# Recognition of a Head-Tail Adaptor Protein by a Helical Minibinder

Target, head-tail adaptor protein from Caulobacter: MRAGQLPERVRFEQRGLDRNGDRLGDWVADPAFETAAGFTWLRGGETAINARLQGVQPVVVRVRISQLLATVTTAFRVVDLATGDVFAIRSRILDRRARVLDFACDTGGTDG

Starting minibinder: HLSPAARLLAESLERVYRRFLRGFDEDVREARRSGDREALERLVARYVEDEDMQPEALEAMKAMAREQIEDPEARALFLRALDEAEARQ

Computed backbone of the complex, before any changes:
């Protein structure tokens, strides 16, 4: 594995527990979930172009597998530590051969 | 037929999902060589249980699995496992 293939820094965040024990609290910024990541911004295609015009930007976020990061689900979000940009996670795929996790994310327009 | 959101995800993840499903096909071929009839069910469970997908992503994965998984029995089991995962959401 090579550090130059994952040049970005991200943090995975989950909701904290509310008074009922449900994950509906504030997003938790836990340093243990900070890691090197690679971004693949999606180009081309009428659908991808239309999504960008509507403020939705798809991105694949790749990280190395670790015991902790394997617990990340689509209930988490991604924060780009350099920019503060936030991404919703739509899919998590384990690539066992490359020993990475690929997260299909977008900037999701909640008003869209 | 895919929803617009599932189509976006399928286009955005095409390379990732295709590689994932190709790995599954390879493992199915290996499992068939052993002759263990339950090995296929265990393989499907392992592949589906290792993933977390929102409804739109599940829809995209099902569409790609229908087109790409070579072994008919493995394809049916895989799609059934995805349907069960979708129902739990």
């Amino acid at each position: 594995m090579r550090a130059g293939q994952l040049p970005e820094r991200v943090r995975f965040e989950q909701r904290g527990l509310d008074r009922n024990g449900d994950r509906l609290g504030d997003w938790v910024a836990d340093p243990a979930f900070e890691t090197a990541a690679g971004f693949t911004w999606l180009r081309g295609g009428e659908t991808a172009i239309n999504a960008r015009l509507q403020g939705v930007q798809p991105v694949v976020v790749r990280v190395r597998i670790s015991q902790l990061l394997a617990t990340v689900t689509t209930a988490f979000r991604v924060v780009d530590l350099a920019t503060g940009d936030v991404f919703a996670i739509r899919s998590r795929i384990l690539d066992r051969r490359a020993r990475v996790l690929d997260f299909a994310c977008d900037t999701g327009g909640t008003d869209g | 037929h895919l929803s617009p959101a599932a189509r976006l995800l399928a286009e955005s993840l095409e390379r990732v999902y295709r590689r994932f499903l190709r790995g599954f096909d390879e493992d199915v071929r290996e499992a068939r060589r052993s002759g263990d009839r339950e090995a296929l069910e265990r393989l499907v469970a392992r592949y589906v249980e290792d993933e977390d997908m929102q409804p739109e992503a599940l829809e995209a994965m099902k569409a790609m699995a229908r087109e790409q998984i070579e072994d008919p029995e493995a394809r049916a089991l895989f799609l059934r496992a995805l349907d069960e995962a979708e129902a739990r959401q």

The structures and binding effects described here are all computed predictions; nothing was measured in a laboratory.

1. The starting design served as the first template, and the first swap was E51→F. E51 sat in a binder loop, where it packed against the target's I93 and L94 and its side chain hydrogen-bonded to the backbone of L94. The swap was computed to be unfavorable. F51 had no reliably modelled position. A likely reason is that phenylalanine, lacking a carboxylate, could not replace that hydrogen bond. The template stayed unchanged.

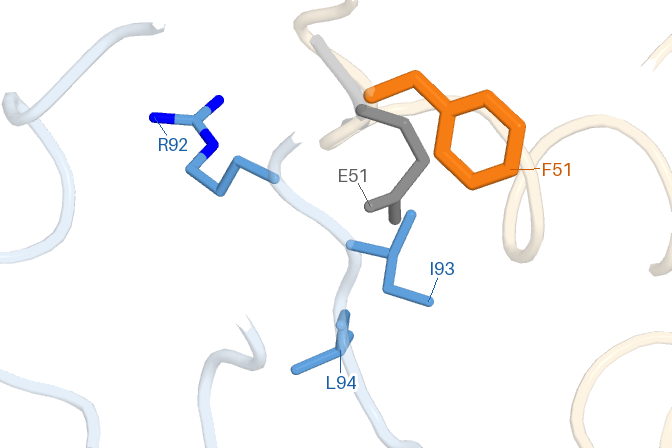
Close-up of E51→F, with the old side chain in gray, the new one in orange and the target's R92, I93 and L94 in blue. Here and below, any dashes link polar atoms that lie close in one sampled model; the text counts only contacts that most of the models share.

2. The next design combined L9→Y and S12→D, both on the binder's first helix. L9 packed against the target's R90, while S12 only grazed L42, P58 and V60. The pair made a poorer predicted binder, and the template was kept. Y9 still packed against R90, and D12 lay loosely near L42, R43 and P58. Nearby, L8 lost its packing on T47 and A51, and E11 its hydrogen bond to T47. A charge beside nonpolar L42 and P58 may have fitted poorly, but the two swaps were not separated.

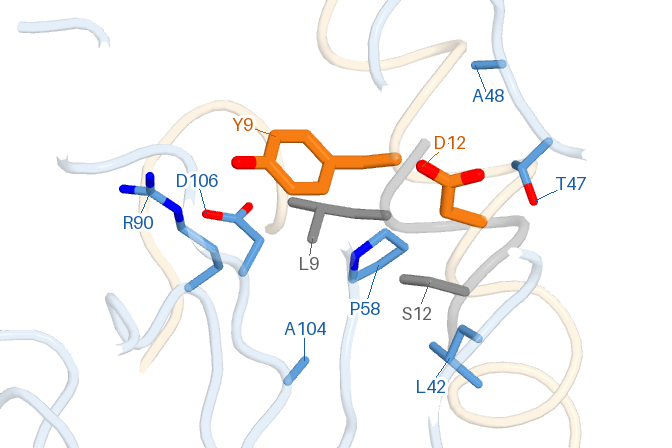
Close-up of L9→Y and S12→D, with target residues including L42, T47, P58 and R90.

3. Two swaps were then made together: L13→F on the first helix and D52→V in the loop. L13 packed against the target's A104. D52 packed on T73 and T74, hydrogen-bonded to T74 through its side chain, and paired backbone to backbone with R92. Predicted affinity was much higher, and this design became the template. F13 now packed against P58, V60, A104 and C105; V52 packed on T73 and R92 and kept the backbone pairing. The larger nonpolar surface of F13 probably suited its neighbors, though the share owed to each swap is unknown.

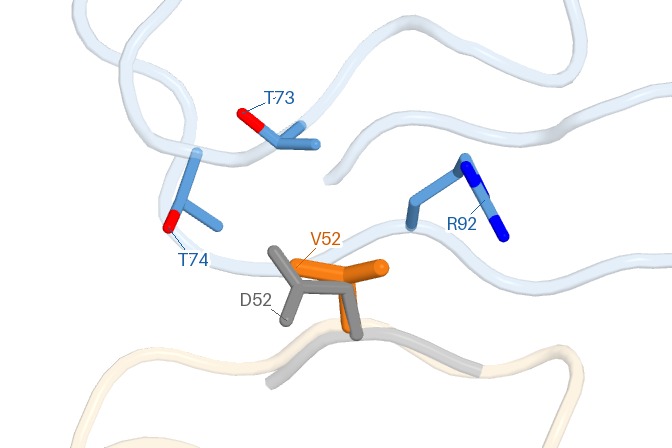
Close-up of D52→V, with the target's T73, T74 and R92.

4. S12→V was tried alone. S12 now packed against the target's P58, following the previous change. The predicted effect was negative, and the template was retained. V12 still packed on P58, while Q54, in the binder's loop, lost its side-chain hydrogen bond to the backbone of I89. These contacts do not clearly explain the result.

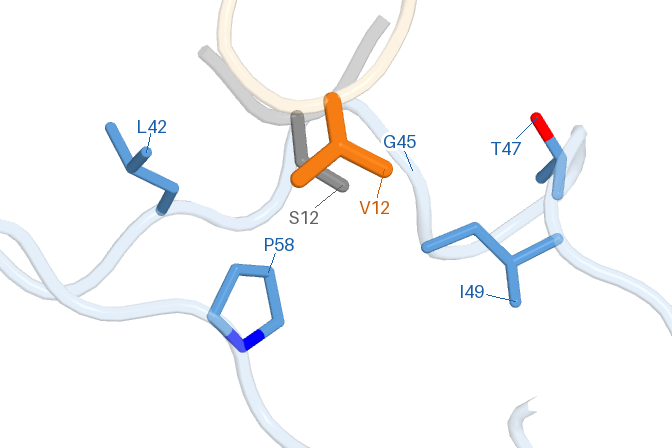
Close-up of S12→V, with the target's L42, G45, T47, I49 and P58.

5. This design carried Y17→I on the first helix and Q54→M in the loop. Y17 hydrogen-bonded to the target's S91 and packed on I93. Q54 packed on T74 and R90, hydrogen-bonded through its side chain to R90 and to the backbone of I89, and paired with R90 through its backbone. Predicted affinity fell sharply, so the template stood. I17 made only slight contact with I93; M54 kept the backbone pairing and the packing on R90 but lost its side-chain hydrogen bonds. Loss of polar contacts at both positions is a plausible cause.

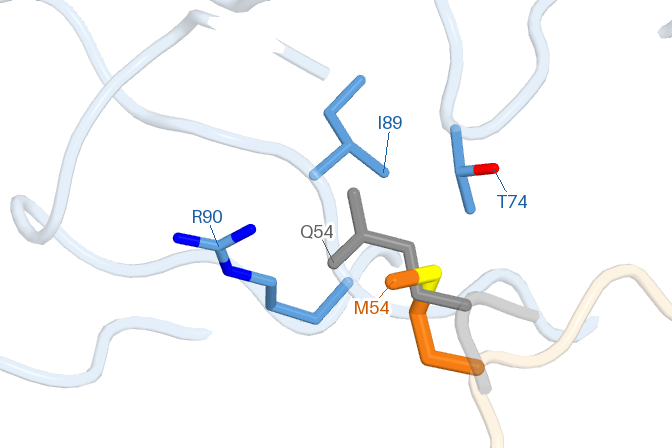
Close-up of Q54→M, with the target's T74, I89 and R90.

6. F20→L and M53→E came next. F20, on the first helix, packed against the target's I93, and M53, in the loop, packed against S91. The combination was computed to be strongly unfavorable and was not carried forward. Neither new side chain had a dependable modelled position, so the contacts cannot show which swap did the harm, or how.

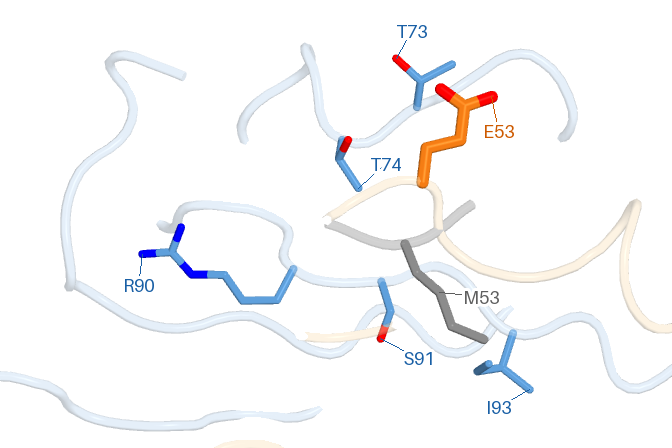
Close-up of M53→E, laid onto the earlier design's pose, with the target's T73, T74, R90, S91 and I93.

7. Another pair on the first helix followed: F20→M and G23→N. F20 packed against the target's I93, whereas G23 made no steady contact. This was a better predicted binder and became the template. M20 still packed on I93. N23 packed against R97 and hydrogen-bonded to it through both side chain and backbone. Y17 also gained packing on S91, and E26 on R97, while Q54 lost its side-chain bond to the backbone of I89. The new polar side chain at position 23 may have helped, but the swaps were tested only together.

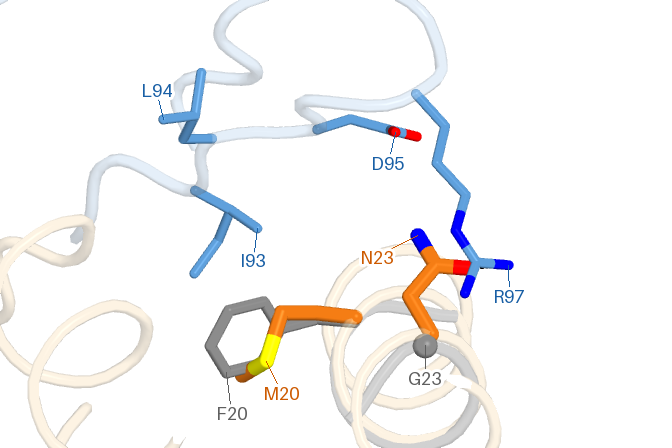
Close-up of F20→M and G23→N, with the target's I93, L94, D95 and R97.

8. Here tyrosine was placed at two positions, L8→Y and M53→Y. L8, near the start of the first helix, packed against the target's T47 and A51; M53 packed against S91. The predicted effect was strongly negative, leaving the template as it was. Neither tyrosine was placed with confidence. Tyrosine's bulk may have been hard to accommodate at one or both sites, but the model does not settle this.

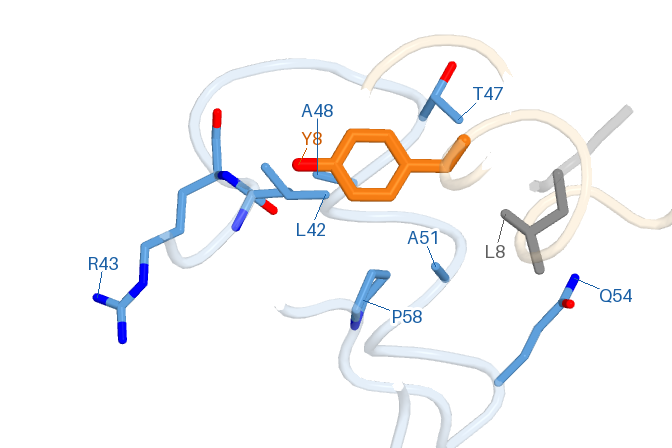
Close-up of L8→Y, with target residues including L42, T47, A51 and P58.

9. Q54→D was a single swap in the loop. Q54 packed against the target's T74 and R90, hydrogen-bonded to R90 through its side chain, and paired with it through the backbone. Predicted affinity rose, and the design became the template. D54 kept the packing and backbone pairing and formed a salt bridge with R90. E56 of the binder gained one with R90 too, while E11 lost its hydrogen bond to T47. Negative charge facing a positive arginine is the likely advantage.

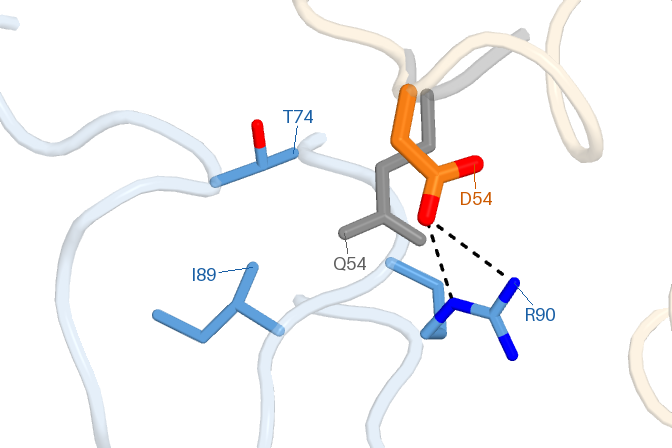
Close-up of Q54→D, with the target's T74, I89 and R90.

10. The following design joined R46→M on the second helix to A57→V on the third. R46 packed against the target's R96 despite their like charges, and A57 only brushed R90 and S91. It was a far poorer predicted binder, and the template held. Neither new residue had a trustworthy placement. Removing the like charge at position 46 brought no predicted gain in this pairing, and the contacts do not say why.

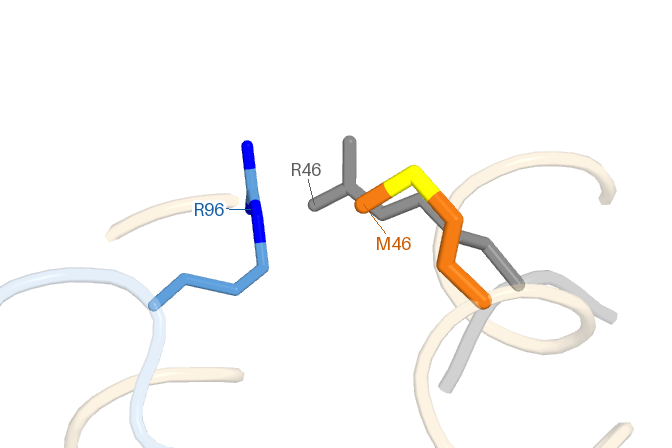
Close-up of R46→M, with the target's R96.

11. D50→S and E51→V altered neighboring residues. D50 formed a salt bridge with the target's R96, packed on L94, and hydrogen-bonded to R92 through its backbone. E51 packed on I93 and hydrogen-bonded through its side chain to the backbone of L94. Predicted affinity was lower, and the template was kept. S50 retained only the packing on L94, and V51 lay loosely near R92. R19 gained a salt bridge with D102 and F13 packing on L42, but E26 lost its packing on R97. Loss of the two acidic side chains probably weakened the match to this polar, basic edge.

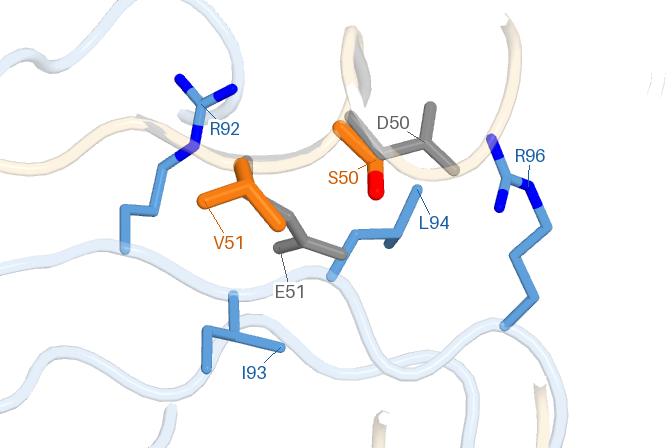
Close-up of D50→S and E51→V, with the target's R92, I93, L94 and R96.

12. Two conservative-looking swaps on the first helix were combined: L8→I and D27→N. L8 packed against the target's A51, and D27 formed a salt bridge with R97. The result was computed to be highly unfavorable, so the template remained. Neither I8 nor N27 was confidently positioned. Asparagine is uncharged and cannot form the salt bridge, which may account for part of the drop.

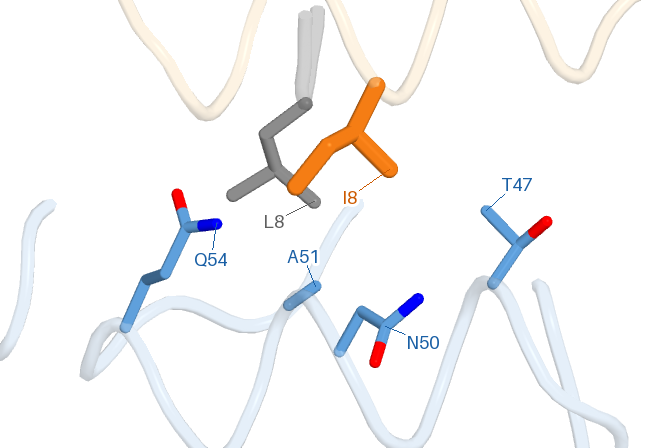
Close-up of L8→I, with the target's T47, N50, A51 and Q54.

13. L9→T and F13→I were introduced together. L9 packed against the target's R90; F13 packed against P58, V60, A104 and C105. Predicted binding was much poorer, and the template did not change. T9 made no steady contact, and I13 packed only on A104. Gains elsewhere, by L8 and E11 at T47 and by V16 at D102, did not offset this, and Y17 lost its packing on S91. Reduced nonpolar contact is a likely reason, with the two swaps unseparated.

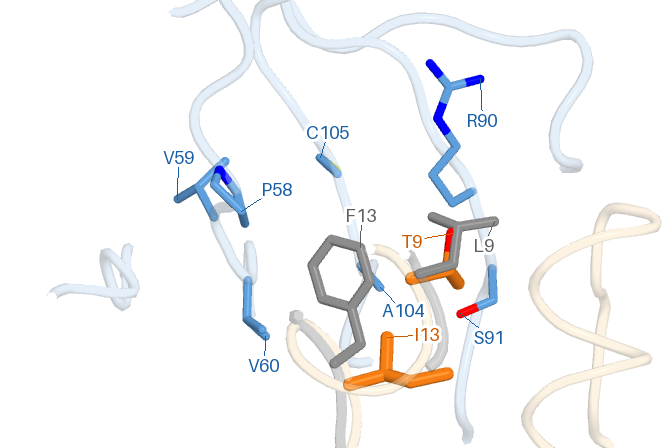
Close-up of L9→T and F13→I, with target residues including P58, V60, R90, A104 and C105.

14. Next came F13→V with V52→E. F13 held the same four target residues, P58, V60, A104 and C105. V52 packed on T73 and R92 and paired with R92 through its backbone. Predicted affinity fell by a large margin, and the template was retained. Neither replacement was modelled with confidence. Valine's smaller side chain offers less nonpolar surface than phenylalanine, a possible contributor.

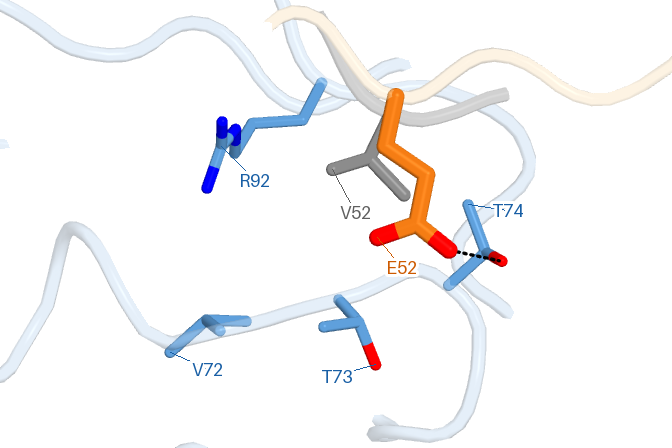
Close-up of V52→E, with the target's V72, T73, T74 and R92.

15. D27→Q tested position 27 by itself. D27 formed a salt bridge with the target's R97. The predicted effect was negative and large, so D27 stayed in the template. Q27 made no steady contact, and N23 lost its packing on R97 and its backbone hydrogen bond there. Glutamine has no charge to offer R97, which probably explains much of the loss.

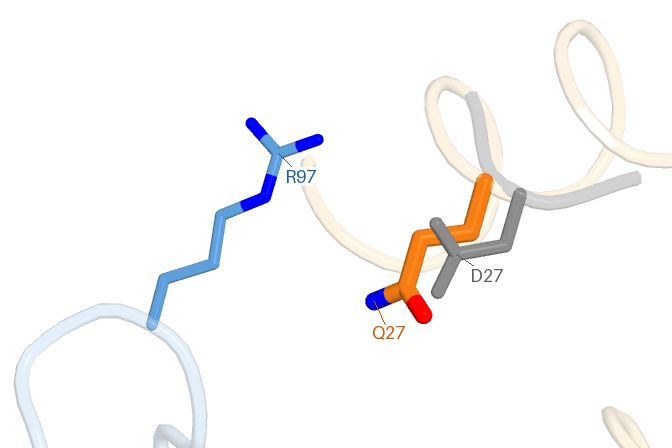
Close-up of D27→Q, with the target's R97.

16. Y17→T was paired with E56→W on the third helix. Y17 hydrogen-bonded to the target's S91 and packed on S91 and I93; E56 formed a salt bridge with R90. The design was a far poorer predicted binder, and the template stood. Neither new residue had a reliable position. Threonine lacks the aromatic ring and tryptophan the negative charge, so either swap could have contributed.

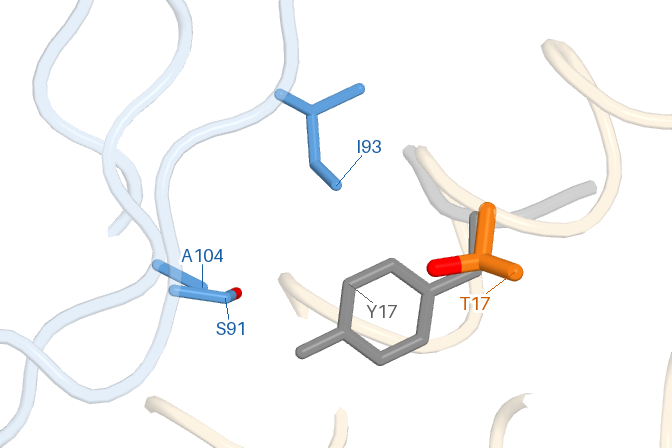
Close-up of Y17→T, laid onto the earlier design's pose, with the target's S91, I93 and A104.

17. F13→Y changed one residue on the first helix. F13 packed against the target's P58, V60, A104 and C105. Predicted affinity was essentially unchanged, and the template kept F13. Y13 preserved all four packing contacts and added a side-chain hydrogen bond to the backbone of C105. The added bond brought no clear predicted benefit, perhaps because the aromatic packing was already in place.

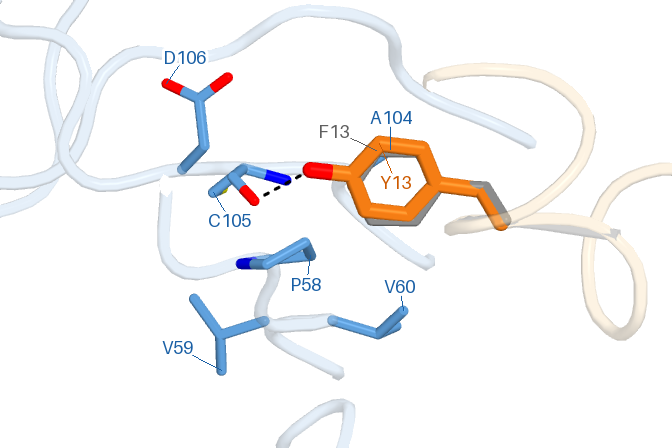
Close-up of F13→Y, with target residues including P58, V60, A104 and C105.

The best design overall was therefore the one reached with Q54→D. It carries L13→F, F20→M, G23→N, D52→V and Q54→D, and its predicted affinity is far higher than that of the starting design.

Final minibinder: HLSPAARLLAESFERVYRRMLRNFDEDVREARRSGDREALERLVARYVEDEVMDPEALEAMKAMAREQIEDPEARALFLRALDEAEARQ

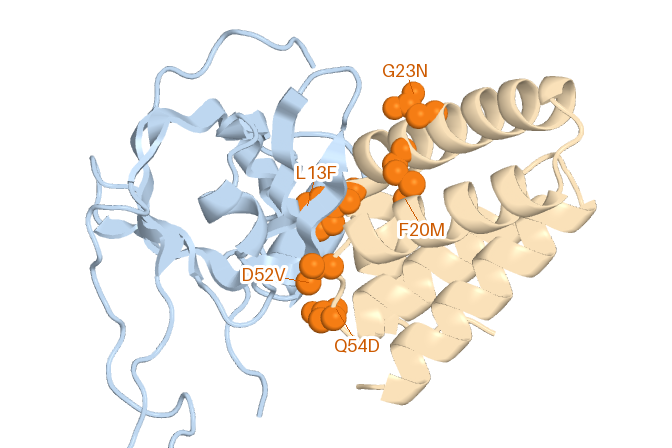
The whole final complex, with the target in pale blue, the binder in pale orange and the side chains that differ from the start as orange spheres.

What this target wants, as far as the predictions show, is a nonpolar helix face flanked by acidic groups. At position 13 they favor an aromatic side chain against P58, V60, A104 and C105: F and Y were equivalent, while I and V appeared only in poorer pairs. Near the target's arginines they favor negative charge. The clearest cases are D27 facing R97 and D54 facing R90, each supported by a single swap. E51 is best kept, since F alone was unfavorable there; D50 probably is too, though it was changed only alongside E51.

S12 is better left small than changed to V. Y17, L8, L9 and M53 are prudent to keep, but every swap there was made in a pair. M20, N23 and V52 belong to favorable combinations, so their separate worth is unproven, as are the roles of R46, A57 and E56. The main things to avoid are neutralizing the acids that face R90 and R97, and trimming the aromatic residue at position 13.